Researcher: How does a binder cover exposed aromatic and aliphatic side chains while accommodating the charges beside them? That is the problem at this site on a DUF559 domain-containing protein from Actinomycetes.

The target sequence is: MHVQARVVDERGVVLARVDFLFDQGVIGEFDGRVKYSSHLRPGETSADVVFREKLREDALREAGWIVIRWTWAVLAHPDRLIQRIRRALDEAHRQQRPSRLWVPAA

The starting nanobody is: QVQLVEYGGGSVQAGGYLRLSCVASGSLSNFANVGWYRQAPGKERELVASISQGGDENYADSVKGRFTISRDNAKNTVYLQMNSLKPEDTAVYYCAAIYVRRLSGAYWGQGTQVTVSS

Predicted complex (target, then binder):
């Protein structure tokens, strides 16, 4: 598991910095309850942040990553979260995608 | 085998403070998340605070501004500083960790009793 890893495309362009990266092809994102309201840019609404995060997540999935978000509600039941992580790791292994590229945090 | 042991529980009067410790048998760098949970008699267990491996802290609304989670990687310990304690904070407090090595799992401590009298 790596924290704050940078996912890149085939040209080395950074697609995203992610909370957790599992080498087997799974990205884990902690989705805090106030994340969207605290990440507003000047002139941006909460809806704009939601859309921007959706595009980011779609880009990660398009690059071959399985994305799991663990929210506060999911962390209330850590045994359930572990089953979701294990299932995602198994799915990533079955996919056998060789193009999942990343670099460590600086 | 990952083991977690809680310390620092006890009885205090309302307005008092306690510091709980969760000591891990292994490196904290192997946990994606460590959380403090509590269960009062007749209630479901609830998440009180969590700290990610990257250092992100989150709190239940009922404890924001009063409780602080922190960690010491050198001692493999996660702390819960509980200030301005209220009778409604009375519960058994558990730490739990999300372990993310070869055999990922959730691991629980045995719990420590916190009692806040009015």
């Amino acid at each position: 598991m790596h924290v704050q890893a940078r996912v890149v495309d085939e040209r080395g362009v950074v697609l995203a910095r992610v909370d957790f990266l599992f080498d087997q092809g799974v990205i884990g994102e902690f989705d805090g309850r106030v994340k969207y309201s605290s990440h507003l840019r000047p002139g941006e609404t909460s809806a704009d942040v939601v859309f921007r995060e959706k595009l980011r997540e779609d880009a990660l999935r398009e690059a071959g990553w399985i994305v799991i978000r663990w929210t506060w509600a999911v962390l209330a039941h850590p045994d359930r979260l572990i089953q979701r992580i294990r299932r995602a790791l198994d799915e990533a292994h079955r996919q056998q995608r060789p193009s999942r590229l990343w670099v460590p945090a600086a | 085998q990952v083991q977690l042991v809680e310390y620092g529980g006890g009885s205090v009067q309302a307005g008092g403070y306690l510091r709980l410790s969760c000591v891990a048998s292994g490196s904290l760098s192997n946990f994606a998340n460590v959380g403090w949970y509590r269960q009062a008699p007749g209630k479901e267990r609830e998440l009180v605070a969590s700290i990610s491996q990257g250092g992100d802290e989150n709190y239940a609304d009922s404890v924001k501004g009063r409780f602080t989670i922190s960690r010491d990687n050198a001692k493999n310990t996660v702390y819960l500083q509980m200030n301005s304690l209220k009778p409604e904070d009375t519960a058994v407090y558990y730490c739990a960790a999300i372990y993310v090595r070869r055999l990922s799992g959730a691991y629980w401590g045995q719990g420590t009793q916190v009692t806040v009298s009015s």

Modeller: All structures and binding effects here are computed rather than measured. Numbering is sequential along each chain, not by an antibody scheme. Initially, binder framework residues Y37, L47 and W108 cover target W72, L75, A76 and P78, binder D61 forms a salt bridge with target R33, and all three CDR loops make contact.

Researcher: What happens with F to E at position 31, S to M at position 104 and G to D at position 105?

Modeller: Predicted binding is much weaker, with no reliable pose. Binder S104, in CDR3, originally makes a backbone hydrogen bond to target R86, but its fate is unknown.

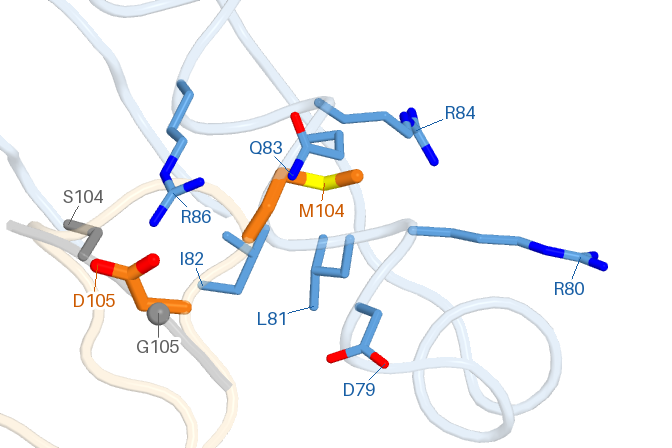
S to M at position 104 and G to D at position 105, overlaid on the earlier pose near target I82 and R86, with old side chains gray, new orange and target blue. Dashes in these pictures mark polar contacts in a single prediction; the text counts only contacts that most of the models share.

Researcher: And S to Y at position 29, N to F at position 58 and S to Y at position 104?

Modeller: This variant is expected to be a weaker binder. In CDR2, N58 lies against target F30 and W72. A ring might crowd them, though the new placement is uncertain.

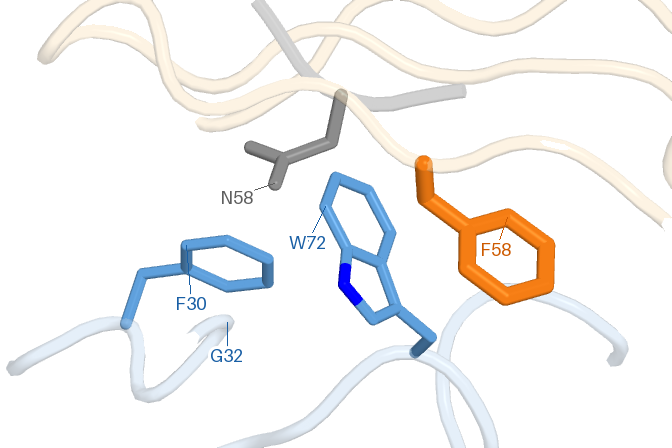
N to F at position 58, near target F30 and W72.

Researcher: What about N to F at position 33 with G to P at position 54?

Modeller: The predicted effect is positive, making this the incumbent, the design that substitutions now build on. F33 in CDR1 retains contact with target L75, while P54 in CDR2 reaches target V3, Q4 and F20, where glycine has no steady contact. Either may help by burying nonpolar surface.

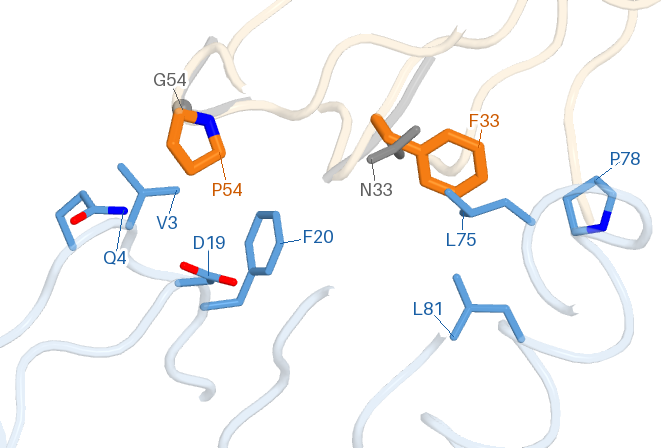
N to F at position 33 and G to P at position 54, near target V3, F20 and L75.

Researcher: P to F at position 54, V to M at position 100 and G to L at position 105?

Modeller: Predicted binding is about the same, so the incumbent stays. Binder M100 reaches beyond target M1 to F22, W70 and I85, but CDR3 loses packing against target L81 and P78, possibly offsetting that.

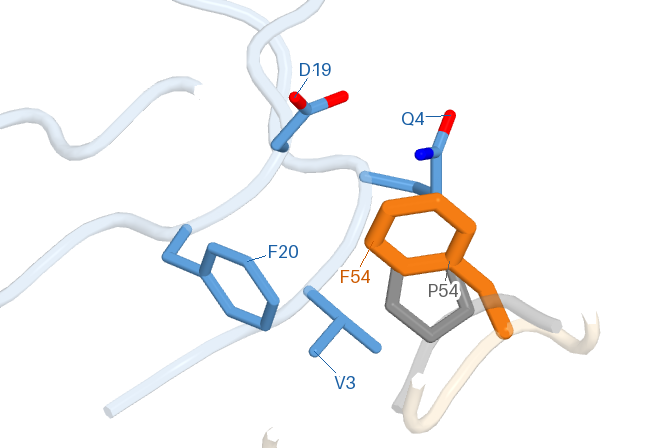
P to F at position 54, near target V3, D19 and F20.

Researcher: How about F to D at position 33, S to H at position 50 and G to L at position 105?

Modeller: The combination is predicted to weaken binding. Binder H50 gains packing against target F30 and L75, but D33 only grazes that leucine. A carboxylate probably suits this nonpolar patch poorly.

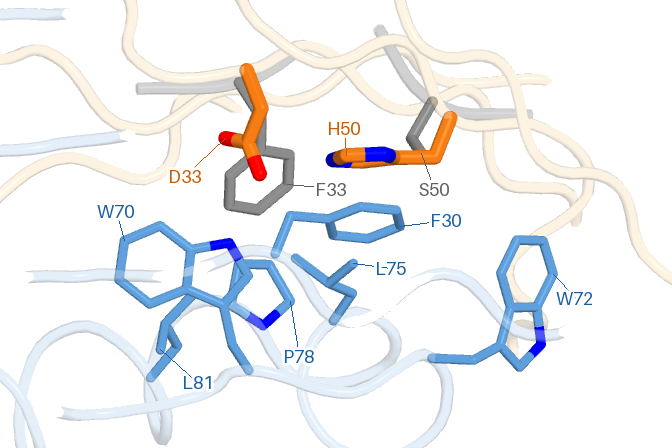
F to D at position 33 and S to H at position 50, near target F30 and L75.

Researcher: A to W at position 32, with Y to F at position 59?

Modeller: The predicted effect is roughly neutral. Binder W32 adds target W70 to alanine's contacts with M1 and F20, while binder P54 and I98 lose some packing. Neither substitution is kept.

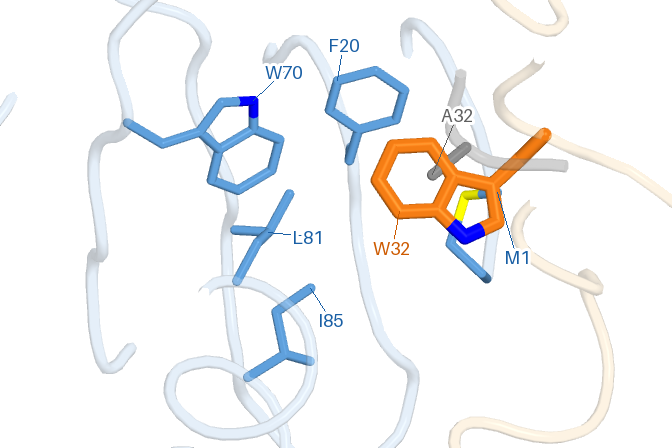
A to W at position 32, near target M1, F20 and W70.

Researcher: What of F to V at position 33, S to D at position 50 and V to I at position 100?

Modeller: Predicted binding is far weaker, without a dependable pose. Removing a ring and adding a charge, both beside target L75, could be responsible.

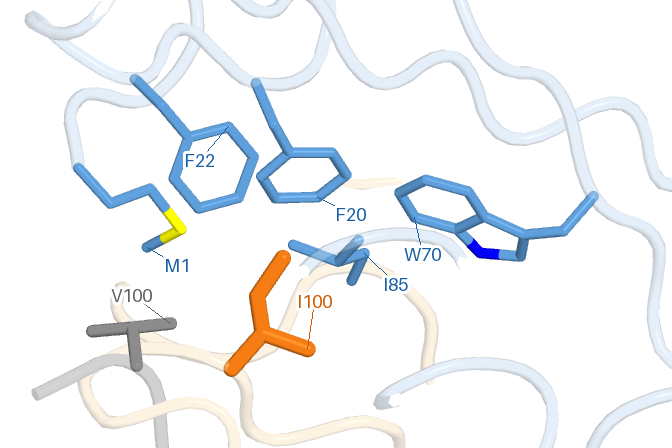
V to I at position 100, near target M1 and F22.

Researcher: And A to I at position 32 with L to E at position 103?

Modeller: This is expected to be a stronger binder and becomes the incumbent. Binder I32 keeps target M1 and F20 and adds F22 and W70, whereas E103 loses leucine's contact with target R86. Better filling of the aromatic patch is plausible, though neither substitution is isolated.

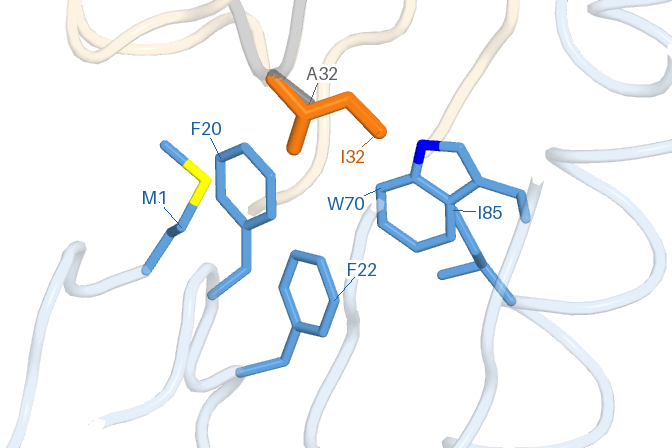
A to I at position 32, near target F20, F22 and W70.

Researcher: S to W at position 29, F to W at position 33 and A to F at position 106?

Modeller: The predicted effect is strongly negative, and the placement is unresolved. Binder F33 already meets target L75, and binder A106 meets P78, D79 and I82, so larger groups may not fit.

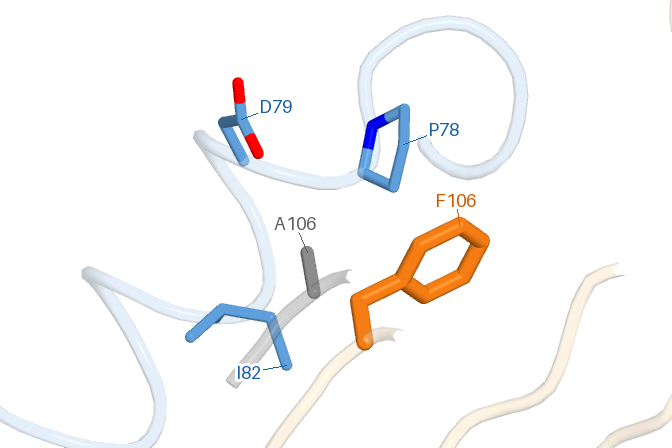
A to F at position 106, near target P78, D79 and I82.

Researcher: What about S to I at position 29, Y to F at position 59 and V to Y at position 100?

Modeller: Predicted binding is essentially unchanged, and the incumbent stays. Binder Y100 retains target F22, adds packing with I85 and L89, and hydrogen bonds to target D23 and the M1 backbone. The contacts do not explain why this brings no benefit.

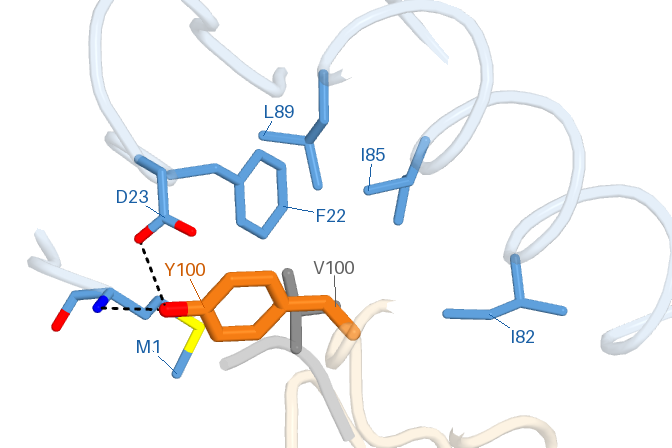
V to Y at position 100, near target M1, F22 and D23.

Researcher: I to T at position 32, Y to D at position 59 and Y to T at position 99?

Modeller: The predicted effect is again about neutral, and none is kept. Threonine, branched like isoleucine, holds target M1, F20 and F22 but loses W70. The other positions only brush the target, before and after.

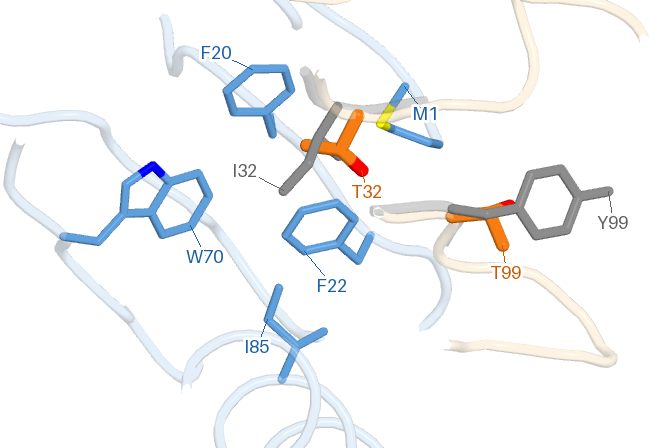
I to T at position 32 and Y to T at position 99, with target F20, F22 and W70.

Researcher: How does Q to I at position 53 fare with A to E at position 106?

Modeller: The pair is predicted to weaken binding. Binder E106 hydrogen bonds to the backbone of target D79 but brings their negative charges together, probably at a cost. Position 53 also loses target M1.

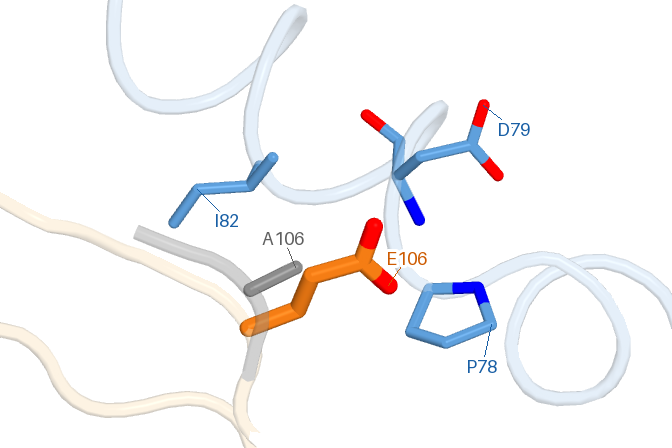
A to E at position 106, near target P78 and D79.

Researcher: I to Y at position 32, N to W at position 58 and G to I at position 105?

Modeller: This variant is expected to be a much weaker binder. Each substitution adds bulk near the target, suggesting crowding, but no trustworthy pose is available to confirm it.

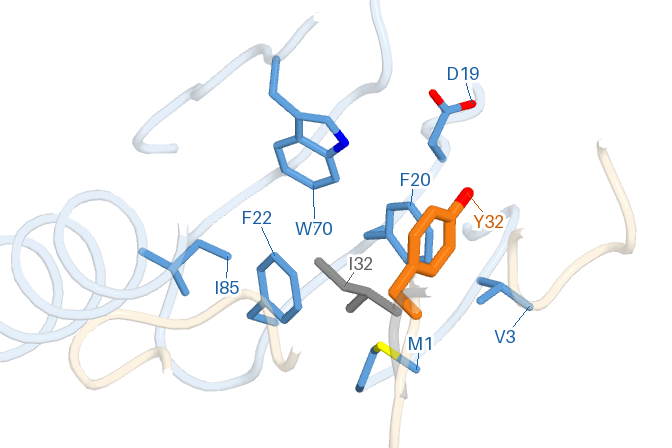
I to Y at position 32, overlaid on the earlier pose near target F20, F22 and W70.

Researcher: And Q to G at position 53, I to V at position 98 and E to L at position 103?

Modeller: Predicted binding is stronger, and all three are carried forward. The restored binder L103 lies against target I82 and R86. Positions 53 and 98 give up their earlier packing, with V98 now meeting target I82, while binder F33 takes over target P78 and L81. Trimming position 98 may make room for that ring.

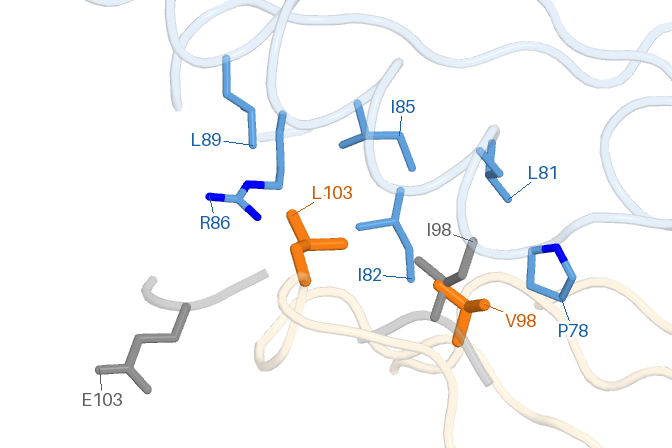
I to V at position 98 and E to L at position 103, near target L81, I82 and R86.

Researcher: I to F at position 32, L to T at position 103 and A to K at position 106?

Modeller: The predicted effect is strongly negative, although binder F32 adds target L81 and I85 and binder K106 forms a salt bridge with D79. Position 103 disengages, and binder F33 and W108 lose target P78. Those losses may outweigh the gains.

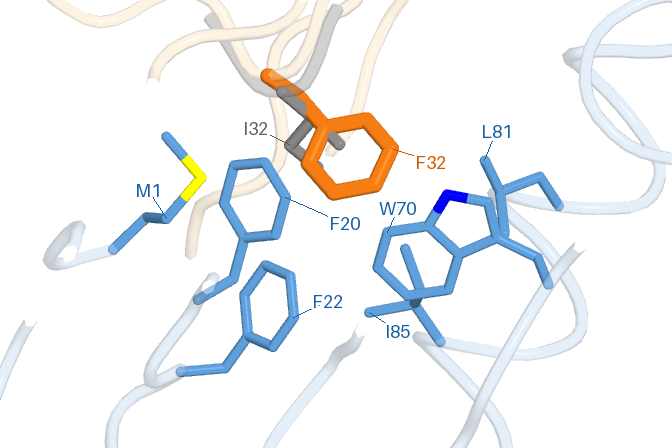
I to F at position 32, near target W70, L81 and I85.

Researcher: What about F to D at position 33, G to K at position 53 and G to L at position 105?

Modeller: Together they are predicted to weaken binding greatly, leaving no convincing pose. Losing the ring that covers target L75, P78 and L81 is a likely contributor.

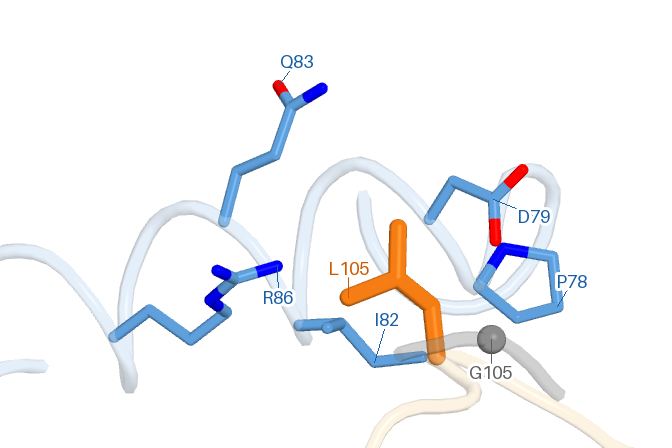
G to L at position 105, overlaid on the earlier pose near target D79 and I82.

Researcher: I to R at position 32, N to G at position 58 and L to N at position 103?

Modeller: Predicted binding is weaker, and the pose shifts. Binder R32 loses target M1, F22 and W70, perhaps because its charge is costly to bury. Binder G58 and N103 also give up their predecessors' packing.

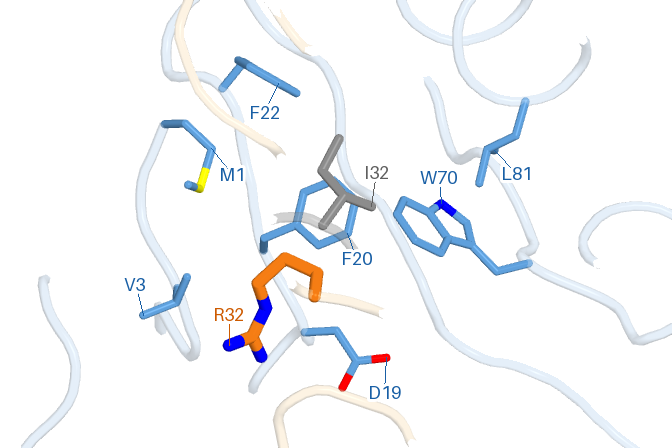
I to R at position 32, near target V3, F20 and W70.

Researcher: And P to T at position 54, V to G at position 100 and S to T at position 104?

Modeller: These are predicted to strengthen binding and are kept. Binder T54 preserves proline's contacts, while G100 largely releases target M1 and F22. Binder L103 gains target I85 and a backbone hydrogen bond to R86, and a like-charge approach between binder D56 and target D19 disappears. The benefit may come from the loops resettling.

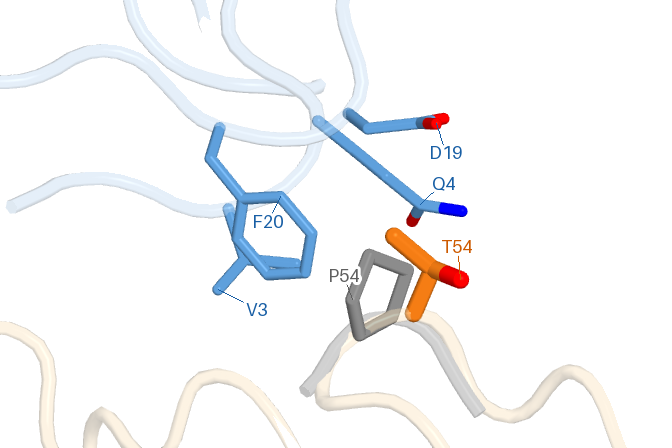
P to T at position 54, near target V3, Q4, D19 and F20.

Researcher: Which design comes out best overall?

Modeller: That variant, which is expected to be a far stronger binder than the starting nanobody.

Its sequence is: QVQLVEYGGGSVQAGGYLRLSCVASGSLSNFIFVGWYRQAPGKERELVASISGTGDENYADSVKGRFTISRDNAKNTVYLQMNSLKPEDTAVYYCAAVYGRRLTGAYWGQGTQVTVSS

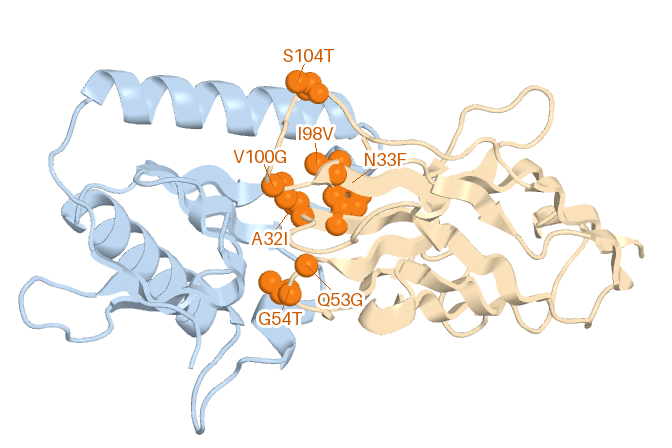
The final complex, with the target pale blue, the binder pale orange and side chains differing from the start as orange spheres.

Researcher: What does this target want from a binder?

Modeller: The predictions favor well-fitted nonpolar contacts, though substitutions always come in groups, so individual preferences are inferences. They favor a branched residue such as binder I32 against target M1, F20 and W70, binder F33 against target L75, P78 and L81, and binder L103 along target I82, I85 and R86. Threonine or proline suits position 54, beside target V3 and F20. Binder Y37, L47, N58 and W108 remain against the target surface around W72, L75 and P78, and binder D61 still pairs with target R33.

They also favor small residues at positions 53, 98, 100 and 106. Variants with aspartate at 33, arginine at 32, a ring at 58, or bulk or charge at 106 all have weaker predicted binding. Extra contacts alone, even a salt bridge, do not ensure a predicted gain.